The starting design was a 91-residue helical minibinder directed at a PadR N-terminal domain-containing transcription regulator from Alphaproteobacteria. All structures and outcomes described here were predicted by modelling, and none was tested experimentally.

Target sequence: MEPNLVQFKKGVLELCVLALLSRTDSYGYDIASRLSDAIDMGEGTIYPLMRRMQKDGLVSTYFVESSSGPPRKYYTLTETGRRSLEAQRTAWVTFTQAVSTILAPVAKGDTPPHAKDRTGTRNAAATTTDTTGHSPLTVQKPFRNTQP

Starting binder sequence: PLKGKSKEEIEEVLEDLIDFIYDLKASENYNPKRAFNSFEYLLEEILDEDEAEKILEELFGLDEETFVEKIKEDPEEVAEKLEEFFEKLLQ

Here is the predicted structure of the unmutated complex.
Amino acid sequence: MEPNLVQFKKGVLELCVLALLSRTDSYGYDIASRLSDAIDMGEGTIYPLMRRMQKDGLVSTYFVESSSGPPRKYYTLTETGRRSLEAQRTAWVTFTQAVSTILAPVAKGDTPPHAKDRTGTRNAAATTTDTTGHSPLTVQKPFRNTQP
Amino acid sequence: PLKGKSKEEIEEVLEDLIDFIYDLKASENYNPKRAFNSFEYLLEEILDEDEAEKILEELFGLDEETFVEKIKEDPEEVAEKLEEFFEKLLQ
Repeated sequence: MEPNLVQFKKGVLELCVLALLSRTDSYGYDIASRLSDAIDMGEGTIYPLMRRMQKDGLVSTYFVESSSGPPRKYYTLTETGRRSLEAQRTAWVTFTQAVSTILAPVAKGDTPPHAKDRTGTRNAAATTTDTTGHSPLTVQKPFRNTQP
Repeated sequence: PLKGKSKEEIEEVLEDLIDFIYDLKASENYNPKRAFNSFEYLLEEILDEDEAEKILEELFGLDEETFVEKIKEDPEEVAEKLEEFFEKLLQ
């Protein structure tokens, strides 16, 4: 039972690669470096992932000539890859919002929605609290250290 | 020494290593330590620590600067030596 940060990172690596490539074509080491910087993942983990994504038809490759060395392999999103990005992005947002809601601490005496003198009551639940700010973008610590 | 990996899995790791080598050749300002560690990580997908260390010693002297130099100088030679090493492992 040592689900650790590595497992969570592996679950999002493909989505992250798709997102990076949606902005610009890039080569393997650049992708690896950017993900290593952003989510502290070993650069070596990216290369098998890229091979799998190419086999799955999510990316394709082309070569850029070099003046004196072997050409550099660039990755670009395929049409299938772009559709997968959209699907995975939506799924991730929905999933992380749900997890964040479950992980949110129970706020005792929360300050913002303490409005006992609220007006009418057409829809008290809809207008009373604004704890609905549990978007995935607001989760500061998405995961905890696991207990030994 | 191959961690029970299939021939196909071993060939895929070799392809990843070769892609990595050529990608590094084409790059100017990568982080040598992370690149070296990533190369070691890829080796260890199919090799135990002792075998991976032998390759890193033979090819690069376990040295990040030598790693960078060899790849920039002659990446095809590095790739060929890796292929030879892996062929021996597959026999």

Binder helix 1 presented an acidic face. E12 formed salt bridges with target R51 and K55, D16 with target R51, and D19 with target K73, while D23 hydrogen-bonded to target Y47 and the backbone of target G28 and Y29. Binder F20 lay against both of these tyrosines, and the loop after helix 1 reached target R72. Binder helix 2 covered target E43, G44, T45 and P48.

## Design 1: S38Y

Binder S38, in helix 2, hydrogen-bonded to target E43 and the backbone of target E43 and G44. The S38Y variant showed reduced predicted binding and was not kept. The tyrosine contacted target A32, E43 and G44 without those bonds, and was probably too bulky for a site so near the target backbone.

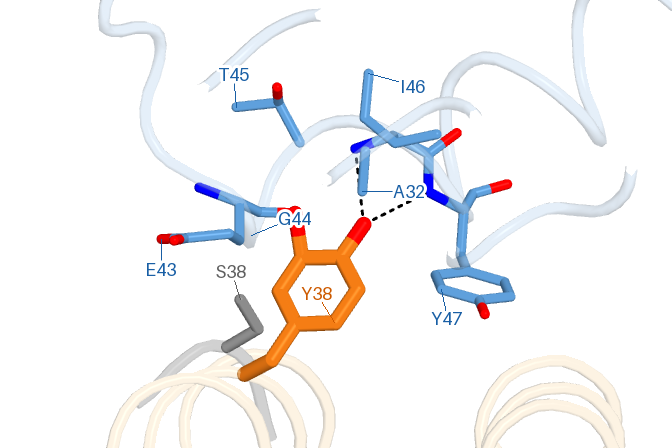
S38Y near target E43 and G44, with the old side chain gray, the new one orange and target residues blue. Here and below, any dashes link polar atoms that lie close in one sampled model; the description keeps to bonds found in a majority of the models.

## Design 2: A26M/A35L

Binder A26, in the loop, touched target R72 and bonded to it through the backbone, while A35, in helix 2, touched target Y29. Our calculations indicated that A26M/A35L favored complex formation, making this the best design so far. M26 retained contact with target R72 without the hydrogen bond, and L35 reached both target Y29 and E43. The larger nonpolar side chains may have filled the interface better, although their contributions could not be separated.

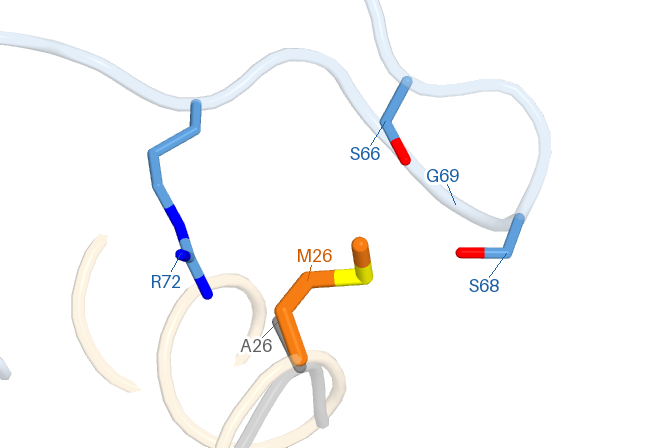
A26M near target S66, S68, G69 and R72, with the old binder overlaid on the new pose.

## Design 3: S38A

Binder S38 still bonded to the backbone of target E43 and G44. Modelled in complex, the S38A variant was seemingly no different as a binder, and serine was retained. Alanine touched target E43 without hydrogen bonding, suggesting that the bonds were dispensable and that size had been the difficulty with tyrosine.

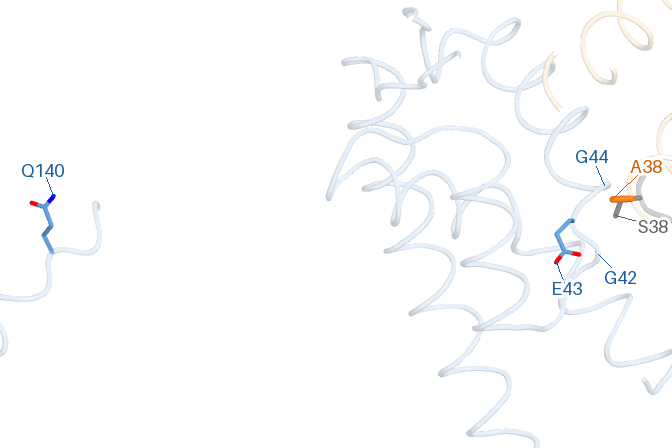
S38A near target G42, E43 and G44.

## Design 4: M26N

Binder M26 rested against target R72. Carrying M26N, the binder was improved in predicted binding and became the best design so far. Asparagine only grazed target S66, S68, G69 and R72, while binder S27 regained a hydrogen bond to that arginine. A small polar residue may suit this polar edge of the site better than methionine.

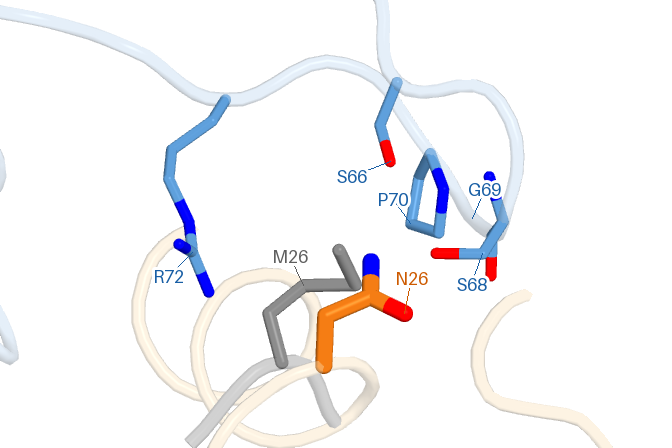
M26N near target S66, S68, G69, P70 and R72.

## Design 5: F20Q

Binder F20, in helix 1, lay against target E43 and Y47. Relative to the best design so far, F20Q greatly weakened the predicted association and was discarded. The variant could not be placed reliably on the target, so its contacts were unknown. A polar amide was presumably a poor substitute for nonpolar surface beside the tyrosine ring.

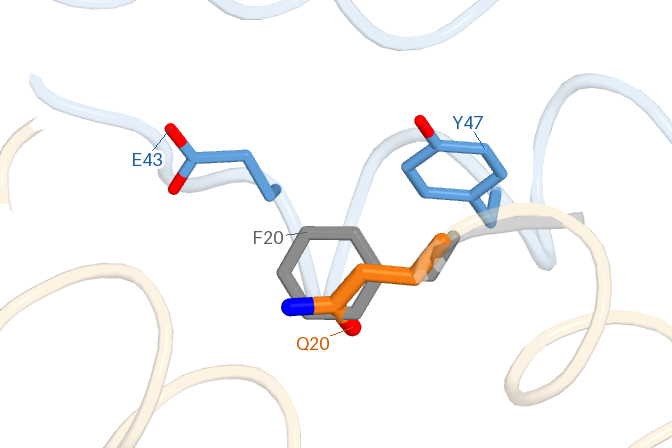
F20Q near target E43 and Y47, with the variant overlaid on the earlier design's pose.

## Design 6: D16S

Binder D16, in helix 1, touched target Y47 and formed a salt bridge with target R51. The D16S variant showed reduced binding in the model and was not kept. Serine contacted only the tyrosine, and binder E12 no longer lay against the arginine. Binder D19 took up a salt bridge with target R51, but this apparently did not compensate for the missing charge.

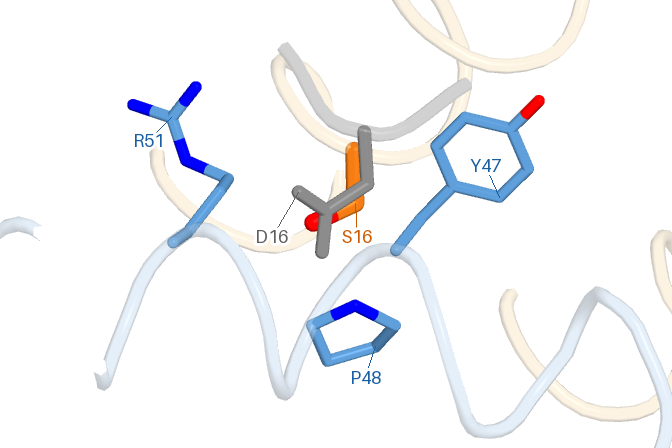
D16S near target Y47, P48 and R51.

## Design 7: D16P

Proline was next placed at binder D16, the neighbor of target Y47 and R51. The calculations indicated that D16P strongly disfavored complex formation, and it was discarded. No dependable binding geometry emerged. Proline lacks both the negative charge and a backbone amide hydrogen, so it probably disturbed helix 1 as well as removing the salt bridge.

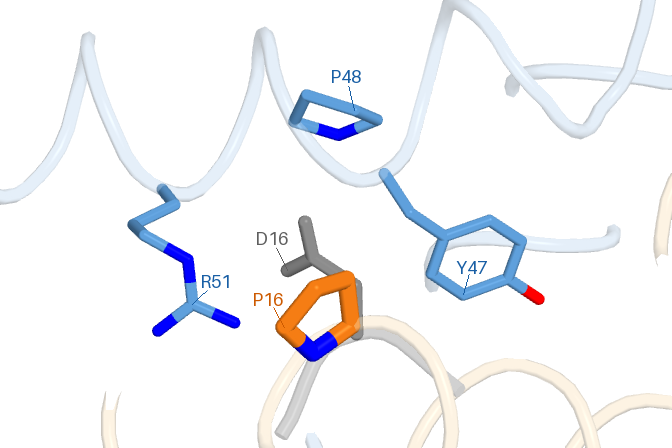
D16P near target Y47, P48 and R51, with the variant overlaid on the earlier design's pose.

## Design 8: L24V

Binder L24, late in helix 1, lay against target Y29. When modelled with the target, the L24V variant appeared to be a much weaker binder and was rejected. Valine made no lasting target contact, and binder D23 lost its bonds to target R72. The shorter side chain probably could not reach the tyrosine, and its β-branching may also have suited the helix poorly.

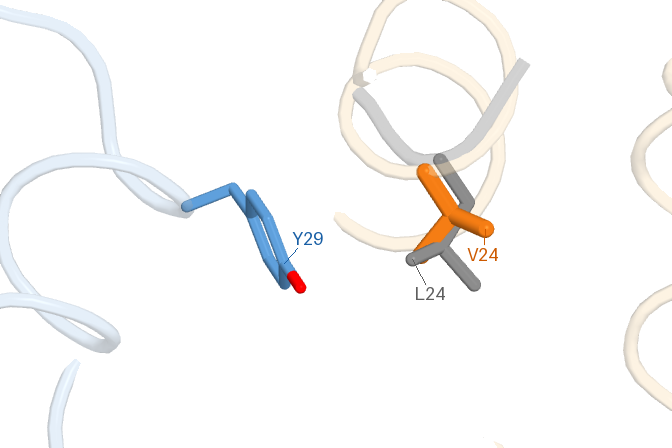
L24V near target Y29.

## Design 9: D23T

Binder D23, in helix 1, hydrogen-bonded to target Y47 and the backbone of target Y29, and engaged target R72 through its backbone and a salt bridge. With D23T, the binder was severely impaired in predicted binding, so aspartate stayed. Threonine touched target Y27 and Y29 but made none of these bonds, and the salt bridge from binder D19 to target K73 disappeared. The carboxylate therefore seemed to anchor this part of the interface.

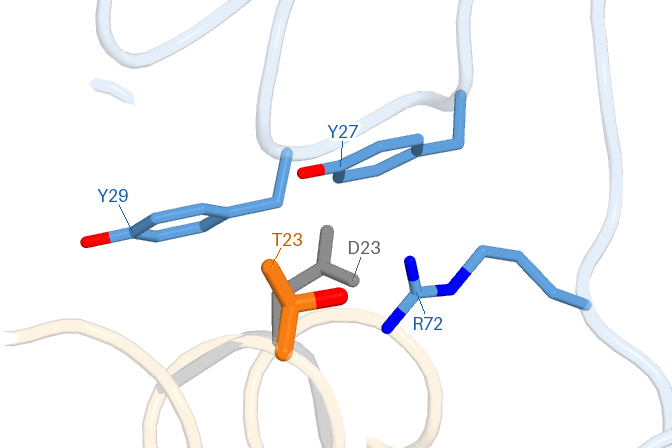
D23T near target Y27, Y29 and R72, with the old binder overlaid on the new pose.

## Design 10: D16W

Tryptophan replaced binder D16, which touched target Y47 and paired with target R51. Compared with the best design so far, D16W weakened the computed association and was not kept. The ring lay against target Y47 and P48, but this nonpolar contact apparently could not replace the lost salt bridge.

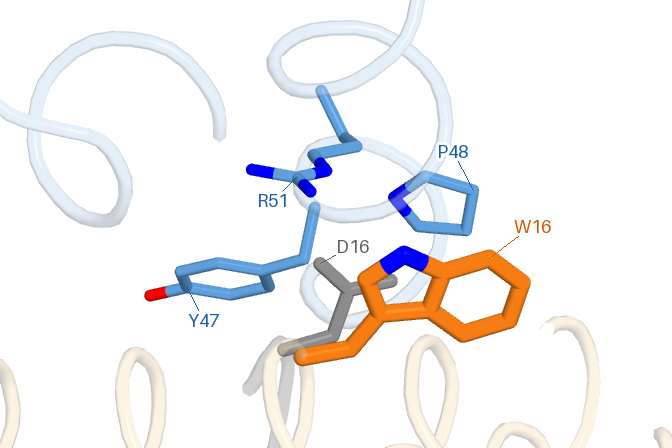
D16W near target Y47, P48 and R51.

## Design 11: F20Y/Y41L

Binder F20 contacted target E43 and Y47, while Y41, in helix 2, touched target G44. The F20Y/Y41L variant showed reduced predicted binding, and neither replacement was kept. Y20 preserved the phenylalanine's contacts, whereas L41 had no consistent target partner. Either the added hydroxyl at position 20 or the missing ring at position 41 could have been responsible.

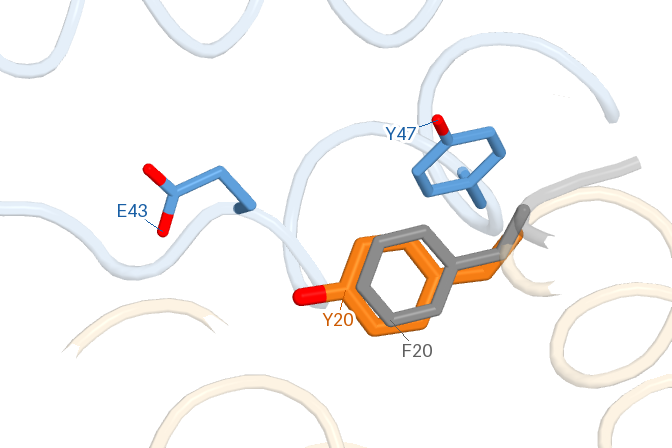
F20Y near target E43 and Y47.

## Design 12: E28D

Binder E28, in the loop, only brushed target Y29. Our calculations indicated that E28D was essentially neutral toward complex formation, and glutamate was retained. Aspartate made equally marginal contact, as might be expected for a conservative replacement at the periphery.

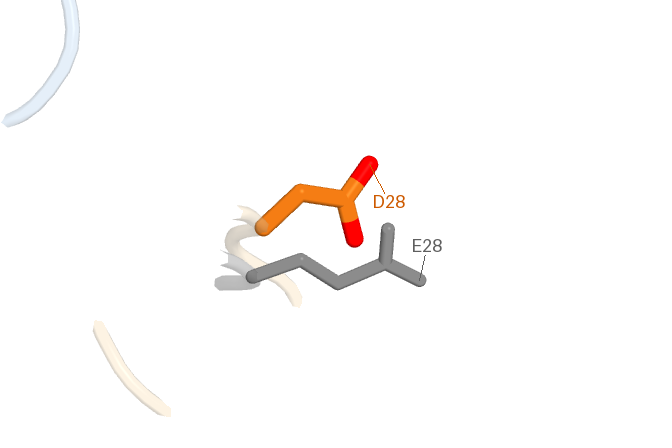
E28D, with no target residue close enough to be drawn.

## Design 13: S27V

Binder S27, in the loop, touched target Y29 and hydrogen-bonded to target R72. In the modelled complex, the S27V variant was seemingly a stronger binder, and it became the best design so far. Valine gave up the hydrogen bond but stayed against the tyrosine, whose ring probably favored a nonpolar neighbor. In helix 2, binder R34 gained a salt bridge with target D40, and binder S38 recovered its bonds to the target backbone.

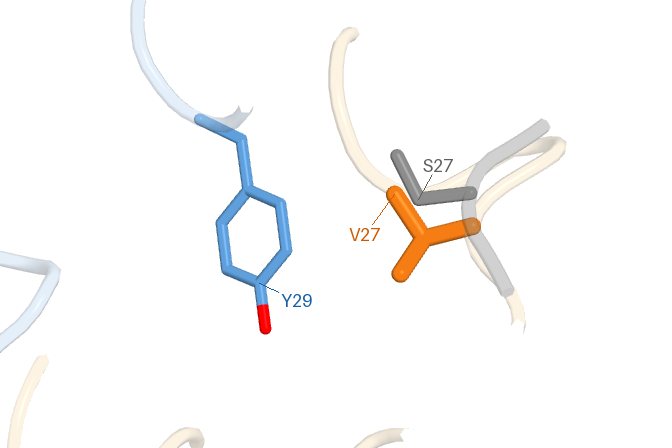
S27V near target Y29, with the old binder overlaid on the new pose.

## Design 14: D23R

Binder D23 now hydrogen-bonded to target Y47, to the backbone of target G28 and Y29, and through its own backbone to target R72. Carrying D23R, the binder was greatly impaired in predicted binding, and the replacement was rejected. Arginine touched target Y27, Y29 and R72, and the binder shifted position. As with threonine, loss of the hydrogen bonds was the likely cause, here probably compounded by repulsion from target R72.

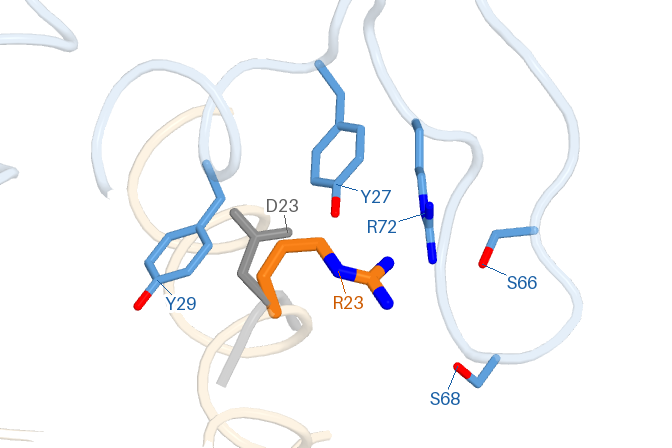
D23R near target Y27, Y29 and R72, with the old binder overlaid on the new pose.

## Design 15: E12D/R34K

Binder E12, in helix 1, paired with target R51 and K55. Binder R34, in helix 2, paired with target D40 and E43 and bonded to the backbone of target M41. Relative to the best design so far, E12D/R34K did not appreciably alter the predicted association and was not adopted. D12 preserved its salt bridges, K34 kept only the one with target E43, and binder E8 gained one with target K55. Conserving the charges appeared sufficient.

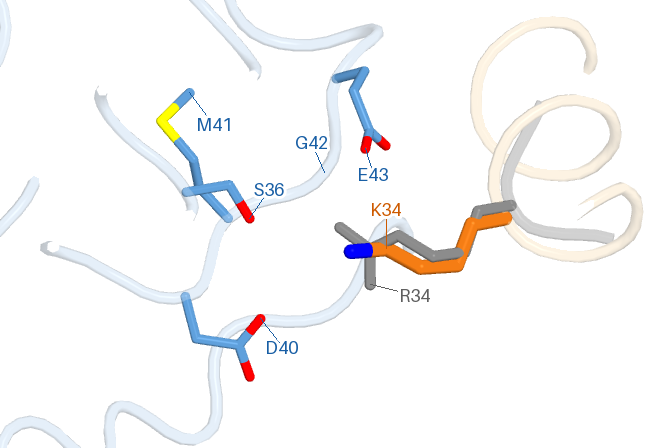
R34K, from the double replacement, near target D40, M41 and E43.

## Design 16: R34K

Binder R34, the partner of target D40, M41 and E43, was then replaced alone. The R34K variant showed about the same predicted binding, and arginine was retained. Lysine paired with target E43 and hydrogen-bonded to target S36, suggesting that either basic residue could serve this acidic patch.

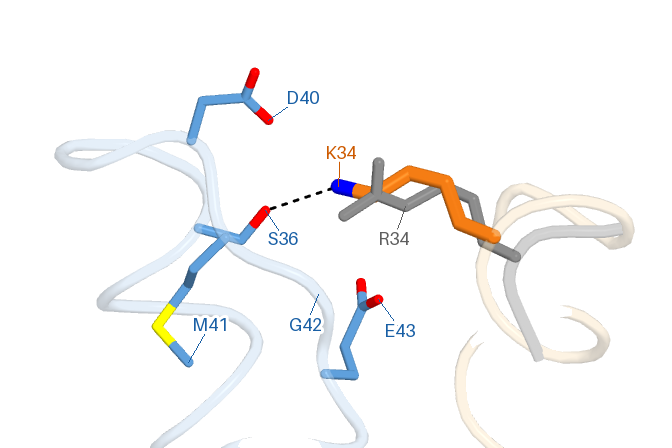
R34K near target S36, D40, M41 and E43.

## Design 17: D16P

Proline was revisited in the design containing V27, where binder D16 still touched target Y47 and paired with target R51. The calculations indicated that D16P disfavored complex formation, and it was again rejected. This time a pose was obtained, with proline against target Y47, P48 and R51. The missing salt bridge and possible helix distortion remained the likely causes.

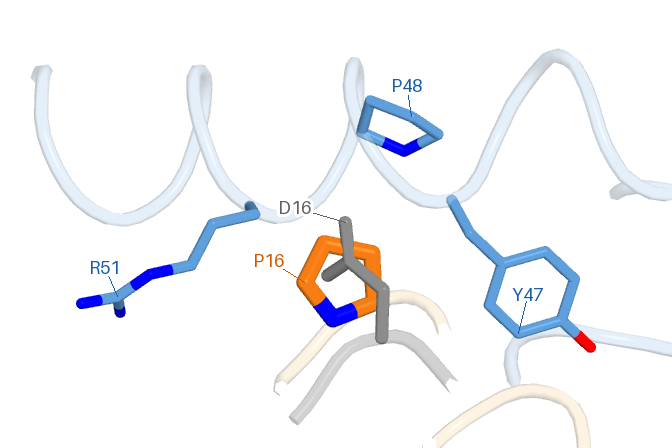
D16P near target Y47, P48 and R51.

## Design 18: D16F

Phenylalanine replaced binder D16 beside target Y47 and its salt-bridge partner, target R51. Modelled in complex, the D16F variant appeared to be a far weaker binder and was discarded. The ring touched target Y47, P48 and R51 but, like the other uncharged replacements, could not form the salt bridge. The contacts did not explain why the penalty was larger than tryptophan's had been.

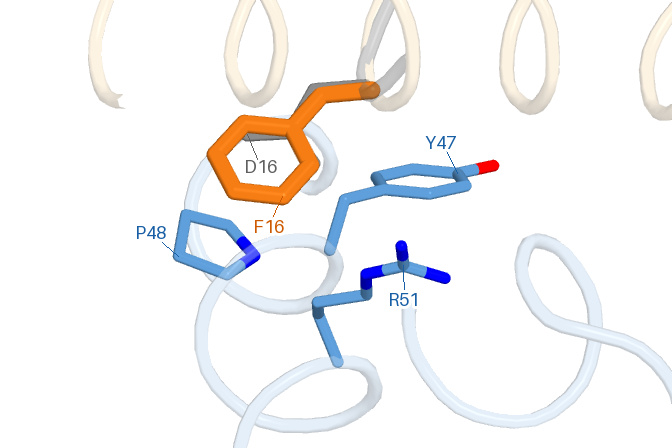
D16F near target Y47, P48 and R51, with the old binder overlaid on the new pose.

## Design 19: F20M

Binder F20 lay against target Y47. With F20M, the binder was essentially unchanged in predicted binding, and phenylalanine was retained. Methionine contacted target E43 and Y47, although the binder's position shifted. Together with F20Q, this suggested that the site needed a sizeable nonpolar side chain, but not necessarily an aromatic one.

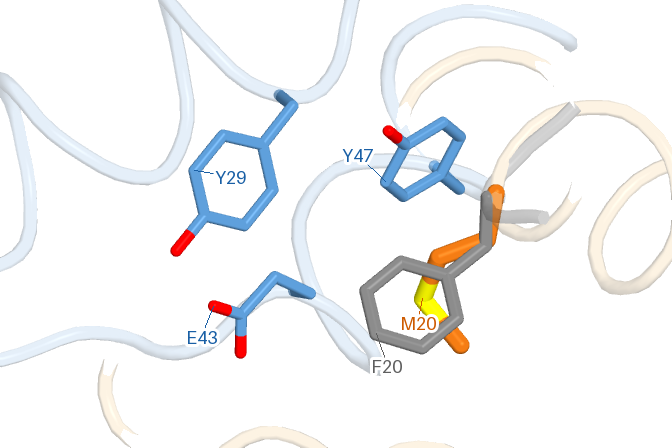
F20M near target Y29, E43 and Y47.

## Final design and target preferences

The best design overall was design 13, which differed from the start by A26N/S27V/A35L. It was predicted to bind far better than the starting design, and its interface was modelled with confidence.

Final binder sequence: PLKGKSKEEIEEVLEDLIDFIYDLKNVENYNPKRLFNSFEYLLEEILDEDEAEKILEELFGLDEETFVEKIKEDPEEVAEKLEEFFEKLLQ

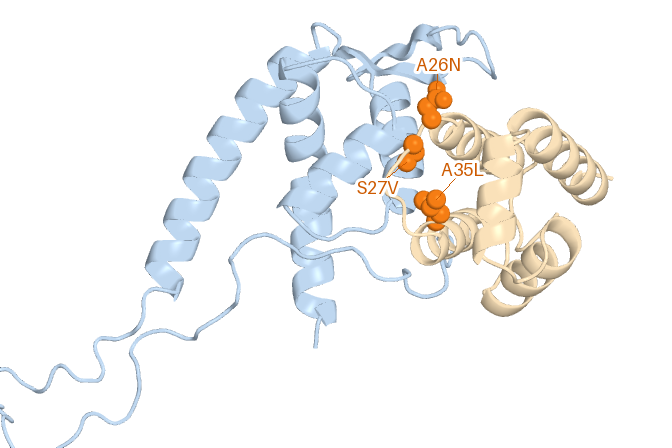
The final complex, with the target pale blue, the binder pale orange and side chains that differ from the start as orange spheres.

The predictions favored an acidic helix 1, above all aspartate at binder position 16, facing target R51, and at position 23, bonding to target Y47 and the backbone of target G28 and Y29. Every replacement at these positions was unfavorable. Binder D19, which paired with target K73, was never varied.

They also favored nonpolar cover for the target's tyrosines, with phenylalanine or methionine at binder position 20 against target Y47, and binder L24, V27 and L35 around target Y29, although L35 was never assessed alone. Asparagine was preferred to methionine at binder position 26, and a small residue suited position 38. Binder positions 12, 28 and 34 tolerated replacements that kept their charge.

The changes to avoid, according to the models, were removing or reversing the charge at binder positions 16 and 23, putting proline into helix 1 at position 16, making position 20 polar, shortening L24, and placing a bulky ring at position 38.